# Mutating a minibinder against an Arm DNA-binding domain

The target was an Arm DNA-binding domain-containing protein from Sphingomonadaceae, possibly a single domain of a longer chain, and the binder was a helical protein of 92 residues.

Target sequence: MVGSIGLTDAKIMGLKPPASGQVEIPDQLIPGLRVRIGSTGVRTFILRKRIGGKLRNITLGRYGPRFGLADARKKARGLLVDIEAGKDPTINLVTPRKSG

Starting binder sequence: DLAREILRALRSLARNSDSPRVRRLAREILREVQRNPDKFLRMLRRRIKRAAKNAGEYERIRRRLARVLESGDPDRVQDLAAYIWVAWQLEQ

Predicted structure:
């Protein structure tokens, strides 16, 4: 593609937020792992992966002093192992019930 | 050249993509690129040259990009645009 643009903690903090909306930047190391950068500067890790034939987004955590790229990658690897074993981690996701 | 093809594709995505996410990201890239479009094209040419050692690899990259853009898969297109956006941010 346009060469290797793998994520690093420096890039996640140093990339300027978009003027509006959000940008999702894929990690080249962990398949499906993305950082979402919103226009307000909030950075959220998600794992986007096909589970049971459906494409799903699993929120891993907000980027911050206690949750960085290494943490997100570790959590993503664990979820990917579950998915490969036939489990569906989205059934019991621990996420806020903001809209249902 | 391929760099100009990519810029044309971004303009088309900003106008014509069925995905609001893709349209918005393409417009975000174009807004930043308009400040120095020649620098953007030079950046793309350098990255393509680094990725393609010969004409065969160049054509493989061209075909892969075309396949993504024609796929109708907004996730693939968004990822391509995101890589371009990151590359441009790093260039500045």
């Amino acid at each position: 593609m346009v060469g290797s643009i793998g994520l690093t903690d420096a890039k996640i903090m140093g990339l300027k937020p978009p003027a509006s909306g959000q940008v999702e930047i894929p990690d080249q190391l962990i398949p499906g792992l993305r950082v979402r950068i919103g226009s307000t500067g909030v950075r959220t890790f998600i794992l986007r992966k096909r589970i049971g034939g459906k494409l799903r987004n699993i929120t891993l955590g907000r980027y911050g002093p206690r949750f960085g790229l290494a943490d997100a990658r570790k959590k993503a690897r664990g979820l990917l192992v579950d998915i490969e074993a036939g489990k569906d981690p989205t059934i019991n996701l621990v996420t806020p019930r903001k809209s249902g | 050249d391929l760099a100009r093809e990519i810029l044309r594709a971004l303009r088309s995505l900003a106008r014509n993509s069925d995905s609001p996410r893709v349209r918005r990201l393409a417009r975000e890239i174009l807004r930043e690129v308009q400040r120095n479009p020649d620098k953007f094209l030079r950046m793309l040419r350098r990255r393509i040259k680094r990725a393609a050692k010969n004409a065969g690899e160049y054509e493989r990259i061209r075909r892969r990009l075309a396949r993504v853009l024609e796929s109708g898969d907004p996730d693939r297109v968004q990822d391509l645009a995101a890589y371009i956006w990151v590359a441009w941010q790093l260039e500045q």

The site on the target centered on a loop from Leu15 to Ser20 and the strand after it, Gln22 to Pro26. It offered hydrophobic side chains alongside the charges of Lys11, Glu24, Arg34 and Arg48. The starting binder met it mainly with helix 5, where Trp85 and Val86 lay against the target's Leu15 and Ile25, and with part of helix 2.

Nothing was measured here: every structure and outcome came from a predictive model. Each mutant was built on, and compared with, the best design up to that point, called the working design.

## 1. Position 74

The modeled complex suggested that changing proline 74 to glutamate tightened binding. Neither side chain, in the loop before helix 5, touched the target steadily. The only new feature was that the binder's Arg21 came near the target's Arg34, a pairing of like charges, so the contacts did not explain the gain. This mutant became the working design.

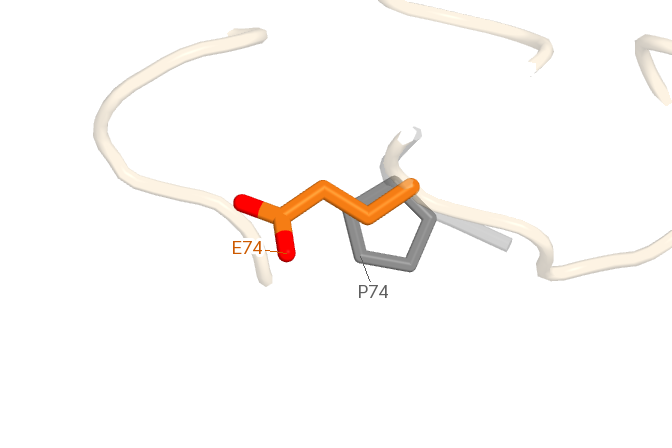
Proline 74 to glutamate, with the old side chain in gray and the new in orange; target residues, blue in these close-ups, are too distant to appear here. These views use one predicted model apiece and draw its polar contacts as dashes; a bond that most other predictions lack is treated as absent in the text.

## 2. Position 64

Computationally, the binder carrying arginine 64 to leucine bound comparably to the working design. On helix 4, Arg64 had only grazed the target's Met1, and leucine made no lasting contact. The binder's Arg21 also moved away from the target's Arg34. Such a marginal contact was apparently dispensable, and the working design stayed as it was.

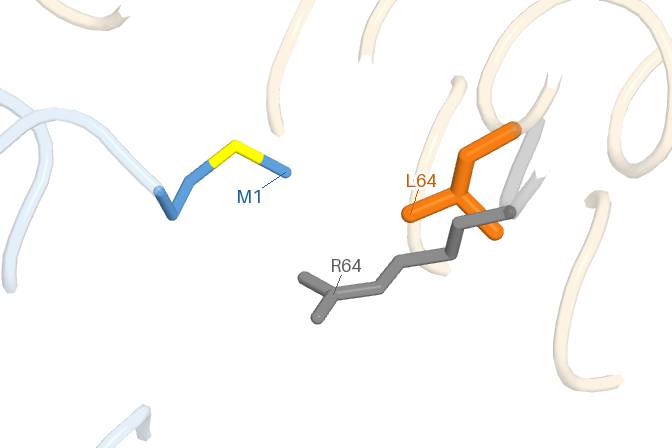
Arginine 64 to leucine, beside the target's Met1.

## 3. Position 82

Introduced into this binder, alanine 82 to glycine was a major setback for predicted binding. Ala82, on helix 5, had rested lightly against the target's strand from Val23 to Pro26; with glycine, the model could not place the binder reliably. Glycine removes a methyl group and makes the backbone more flexible, so it may have both left a gap and weakened the helix. It was discarded.

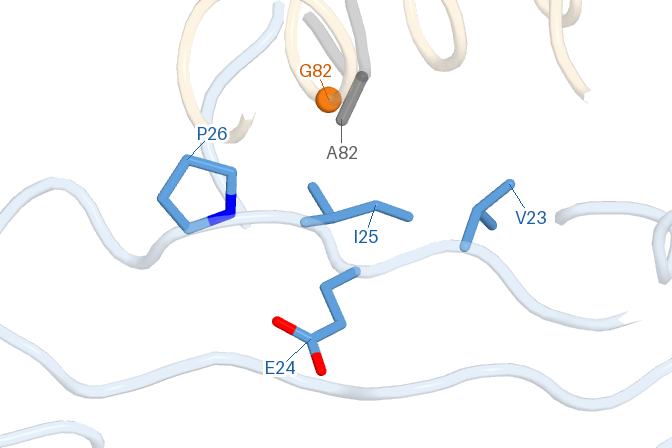
Alanine 82 to glycine, with the target's Val23, Glu24, Ile25 and Pro26.

## 4. Positions 21, 29 and 90

When arginine 21 to glutamate, isoleucine 29 to alanine and leucine 90 to glutamate were modeled together, the complex was destabilized. On helix 2, position 21 lost its salt bridge to the target's Glu24 and merely brushed Gln22, while position 29 had no steady contact before or after. On helix 5, Glu90 turned a faint touch on the target's Lys11 into a salt bridge. The binder's Tyr83 and Trp85 also gained packing on the target's Met1 and Lys16, respectively. The loss could not be assigned to any one mutation, and the mutant was dropped.

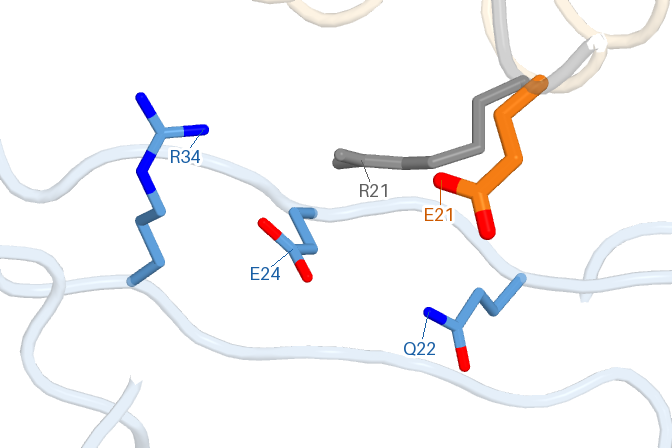
Arginine 21 to glutamate, with the target's Gln22, Glu24 and Arg34.

## 5. Positions 58, 76, 81 and 90

When tyrosine 58 to phenylalanine, arginine 76 to glutamate, alanine 81 to methionine and leucine 90 to glutamate were introduced, predicted binding improved. Position 58, in a loop, and positions 76 and 81, on helix 5, had no steady target contact in either form. Glu90 again paired with the target's Lys11. An acid suits a lysine neighbor, but the same bridge had appeared in the weaker mutant 4, so it did not guarantee a gain. All four mutations were carried forward.

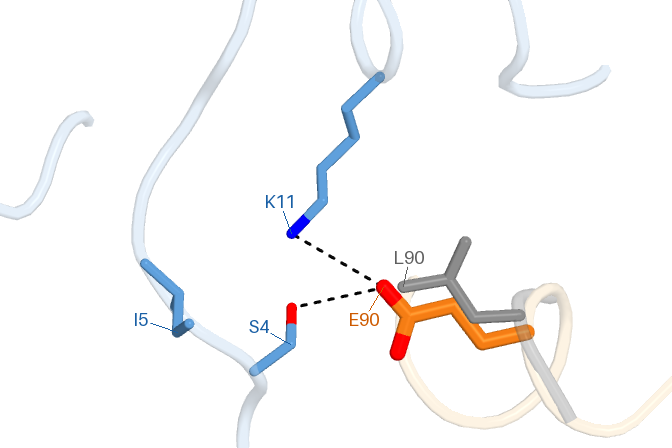
Leucine 90 to glutamate, with the target's Ser4, Ile5 and Lys11.

## 6. Positions 21, 28, 48 and 75

The predicted outcome of arginine 21 to asparagine, glutamate 28 to aspartate, isoleucine 48 to leucine and aspartate 75 to asparagine was a large loss of engagement. The neutral asparagines gave up salt bridges to the target's Glu24 (from position 21) and Arg48 (from position 75). Glu28, on helix 2, had packed on the target's Pro18 and Ala19 and hydrogen-bonded to the Ala19 backbone; the shorter aspartate only skimmed that loop. Position 48, on helix 3, lost a faint contact with the target's Val2, and the binder's Trp85 left Leu15. These losses probably added up, and nothing was kept.

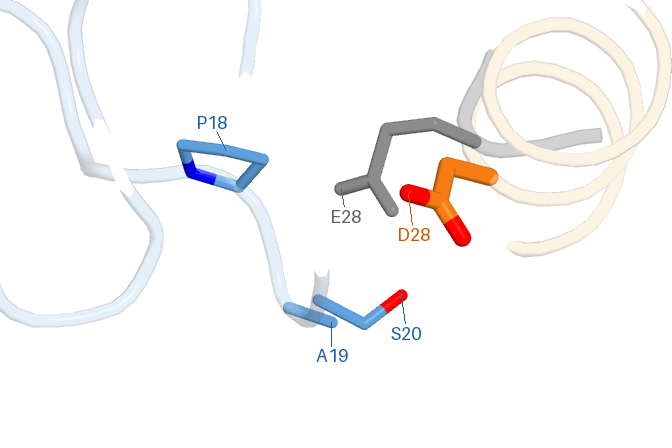
Glutamate 28 to aspartate, with the target's Pro18, Ala19 and Ser20.

## 7. Positions 31, 78, 89 and 90

The model suggested that arginine 31 to serine, glutamine 78 to lysine, glutamine 89 to aspartate and glutamate 90 to lysine loosened binding greatly. No dependable binding geometry emerged, so only the old contacts could guide interpretation. Arg31 had lightly touched the target's Ala19 and Ser20, and Gln78 its Glu24 and Arg34. Gln89, on helix 5, had packed on the target's Leu15 and Lys16 and hydrogen-bonded to the Lys16 backbone. Aspartate may have been too short for that role, and Lys90 would have faced the like charge of the target's Lys11. The set was rejected.

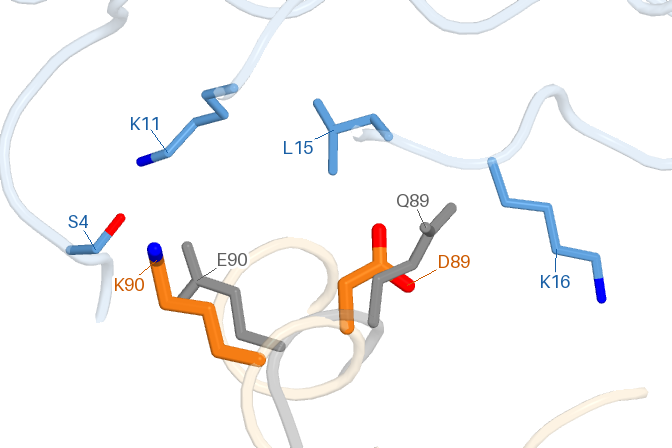
Glutamine 89 to aspartate and glutamate 90 to lysine, laid onto the earlier pose, with the target's Ser4, Lys11, Leu15 and Lys16.

## 8. Position 78

In the calculation, the binder carrying glutamine 78 to aspartate bound far less favorably than the working design. The neutral glutamine on helix 5 had sat loosely by the target's Glu24 and Arg34. Aspartate formed a salt bridge with Arg34 but also put a negative charge near Glu24. Repulsion, perhaps with aspartate's poorer fit to a helix, seemed to outweigh the bridge, a reminder to check every neighbor of a new charge. Glutamine stayed.

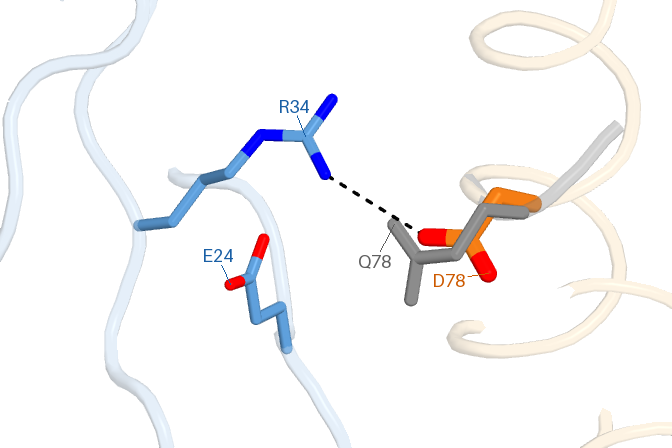
Glutamine 78 to aspartate, with the target's Glu24 and Arg34.

## 9. Positions 65, 78, 82 and 89

Introduced together, leucine 65 to arginine, glutamine 78 to valine, alanine 82 to valine and glutamine 89 to arginine were a severe setback for modeled binding. The binder's placement became uncertain. Leu65, on helix 4, had packed on the target's Met1, Ala82 on its Ile25, and Gln89 on its Leu15 and Lys16. Valine might have crowded position 82, and branched valines at both 78 and 82 could have strained helix 5, but no cause was isolated. None was retained.

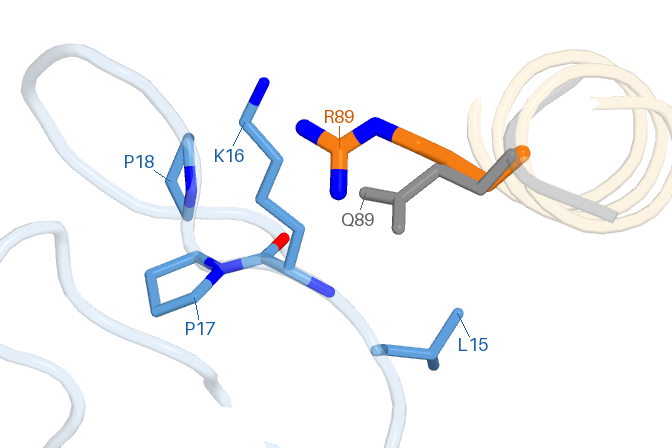
Glutamine 89 to arginine, laid onto the earlier pose, with the target's Leu15, Lys16, Pro17 and Pro18.

## 10. Positions 75 and 79

When aspartate 75 to methionine and aspartate 79 to asparagine were modeled, the complex was strongly destabilized. Both positions lay early in helix 5. Met75 still packed on the target's Arg48 but could not form its salt bridge. Asn79 still packed on the target's Pro26, but held Arg34 by a hydrogen bond in place of a salt bridge. Since the packing survived, the missing charges were the likeliest cause. Both aspartates stayed.

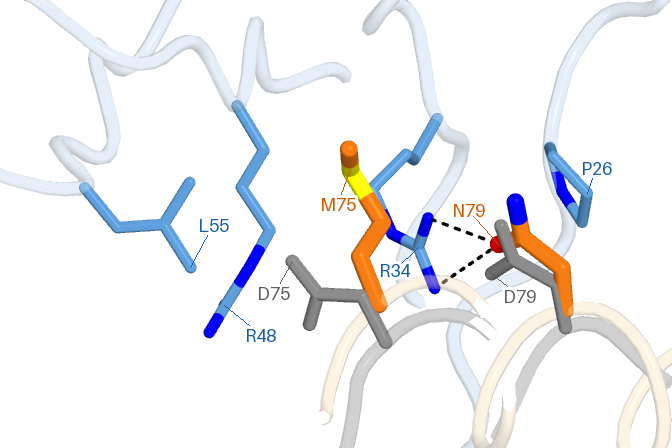
Aspartate 75 to methionine and aspartate 79 to asparagine, with the target's Pro26, Arg34, Arg48 and Leu55.

## 11. Positions 21, 64, 78 and 89

When arginine 21 to glutamate, arginine 64 to glutamate, glutamine 78 to aspartate and glutamine 89 to asparagine were introduced, predicted binding declined steeply. The model settled on no trustworthy arrangement. Asp78 had already been costly alone and could have been enough. In addition, Glu21 could not pair with the target's Glu24, and the shorter Asn89 may not have reached the target's Lys16 backbone. The working design was unchanged.

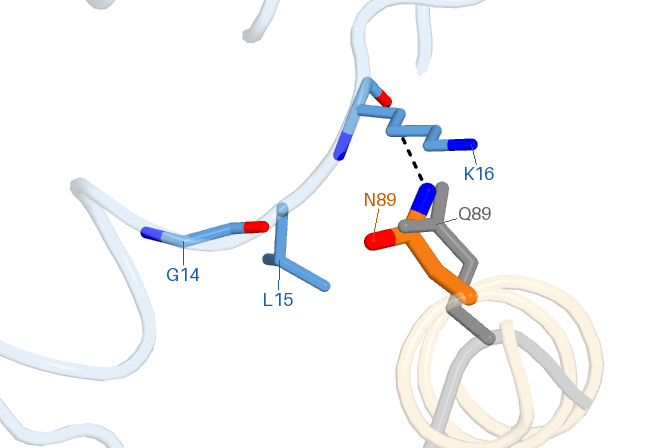
Glutamine 89 to asparagine, with the target's Gly14, Leu15 and Lys16.

## 12. Positions 21, 47 and 77

The computed outcome of arginine 21 to glutamate, arginine 47 to leucine and valine 77 to proline was improved engagement. None of the new side chains touched the target steadily. Position 21 lost its bridge to the target's Glu24 but also escaped the like charges of Arg34 and Arg48. Position 47, on helix 3, left the target's Val2 and Gly3, and position 77, on helix 5, had made no steady contact to begin with.

The binder shifted on the target. Along helix 2, Leu25 let go of the target's Val23, and Glu28 lost its packing on Pro18 and its bond to Ala19. Instead, the binder's Gln34 packed on the target's Lys16 and hydrogen-bonded to the backbone of Lys16 and Pro17. This new grip plausibly explained the gain, though which mutation caused it was unclear. All three were carried forward.

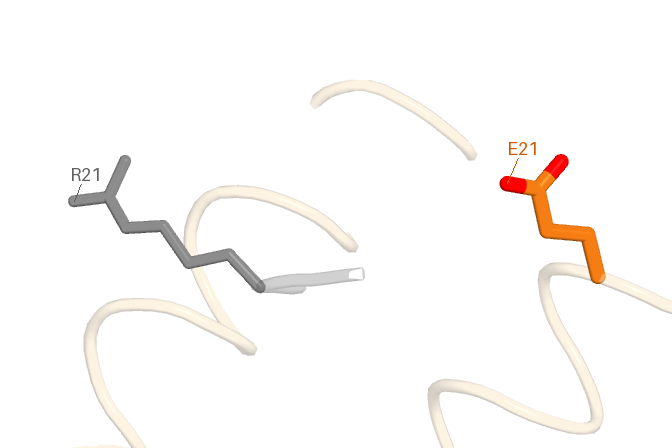
Arginine 21 to glutamate, with the old binder laid onto the new pose and no target residue near enough to draw.

## 13. Positions 35, 80 and 89

The modeling suggested that arginine 35 to tyrosine, leucine 80 to isoleucine and glutamine 89 to glutamate loosened binding markedly. The mutant could not be positioned with confidence. Arg35, on helix 2, had bonded backbone to backbone with the target's Ala19 and Ser20, while Leu80 had no steady contact. Glutamate matches glutamine in length but lacks its hydrogen-bond donor, which may have broken the link from position 89 to the target's Lys16 backbone. These mutations were set aside.

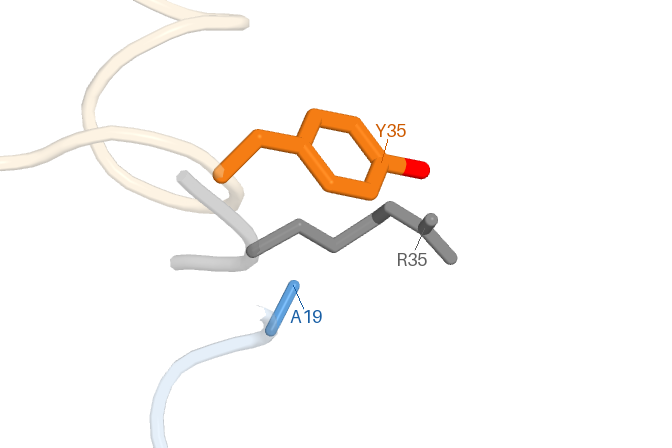
Arginine 35 to tyrosine, beside the target's Ala19.

## 14. Position 34

Computationally, the binder carrying glutamine 34 to methionine bound much less favorably than the working design. Methionine, lacking the amide that had bonded to the backbone of the target's Lys16 and Pro17, made no steady contact. The pose moved again: the binder's Arg35 and Asn36 lost their hydrogen bonds to the target's loop at Ala19 and Ser20. Packing of the binder's Glu21, Leu25 and Glu28 on the target's Gln22, Val23 and Pro18 did not compensate. This single mutation pointed to Gln34 as an anchor of the shifted pose, and glutamine was kept.

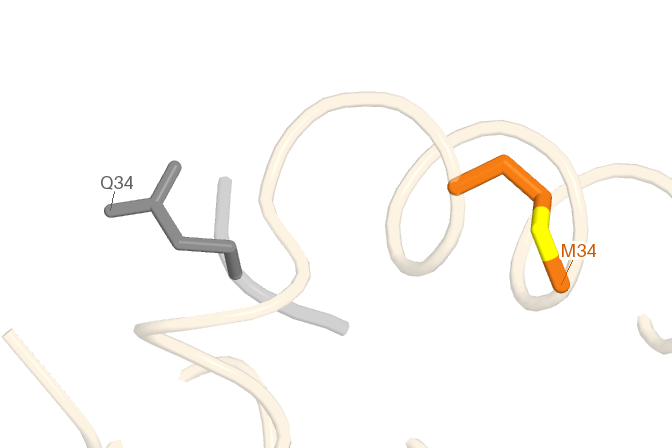
Glutamine 34 to methionine, with the old binder laid onto the new pose and no target residue within drawing range.

## 15. Positions 34, 36 and 83

Introduced into this binder, glutamine 34 to alanine, asparagine 36 to aspartate and tyrosine 83 to isoleucine were a large setback for predicted binding. Ala34 made a backbone hydrogen bond with the target's Ala19 but lost the bonds to Lys16 and Pro17. Asp36, in the loop after helix 2, no longer hydrogen-bonded to the target's Ser20. On helix 5, Ile83 left the target's Met1 and Pro26 and lay along Val2 to Ile5, and the binder's Val86 also reached Ile5. The result agreed with a need for Gln34, although the other mutations may have contributed. The mutant was dropped.

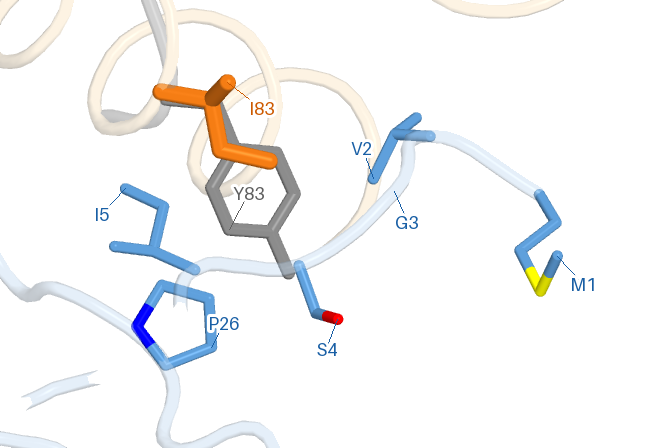
Tyrosine 83 to isoleucine, with the target's Met1 through Ile5 and Pro26.

## 16. Positions 9 and 57

When alanine 9 to phenylalanine and glutamate 57 to arginine were modeled, the complex was stabilized. Neither position, on helix 1 and in a loop respectively, contacted the target steadily before or after. The binder's Met81 even lost packing on the target's Val23, so the contacts left the gain unexplained. Both mutations were kept.

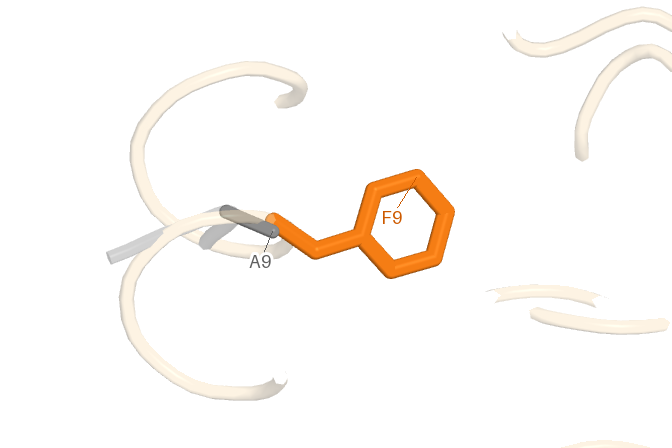
Alanine 9 to phenylalanine, with no target residue close enough to show.

## The final design

Mutant 16 was the best overall, with a confidently modeled interface and far better predicted binding than the start. It combined the mutations of mutants 1, 5, 12 and 16.

Final binder sequence: DLAREILRFLRSLARNSDSPEVRRLAREILREVQRNPDKFLRMLRRLIKRAAKNAGRFERIRRRLARVLESGDEDEPQDLMAYIWVAWQEEQ

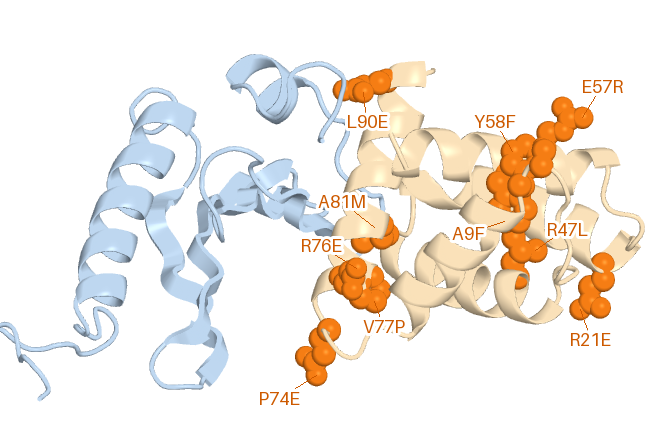
The whole final complex, with the target in pale blue, the binder in pale orange and the side chains that differ from the start as orange spheres.

## What the predictions favored against this target

The predictions favored a hydrophobic face on helix 5. The binder's Trp85 covered the target's Leu15, Lys16, Pro17, Val23, Ile25 and Ile37, with Val86 on Leu15 and Ile25, and Tyr83 on Pro26. Trp85 and Val86 were never mutated, so their importance was inferred from contacts. Position 82, against the target's Ile25, appeared to need a small, helix-forming alanine.

Around that face, the models favored acids opposite the target's basic residues: Asp75 with Arg34 and Arg48, Asp79 with Arg34 and, less certainly, Glu90 with Lys11. The target's loop was best met with hydrogen bonds, from the binder's Gln34 to the backbone of Lys16 and Pro17, Gln89 to that of Lys16, the Arg35 backbone to Ala19 and Ser20, and Asn36 to Ser20. Beside these, the binder's Pro37 packed on the target's Pro18 and Val23.

The clearest changes to avoid were glycine at 82, aspartate at 78 near the target's Glu24, loss of the amide at 34, and neutralizing 75 and 79 together. Every mutant that replaced Gln89 also fared much worse, though always with other mutations present. Most retained mutations made no steady target contact, so the predictions favored preserving these anchors while varying the positions around them.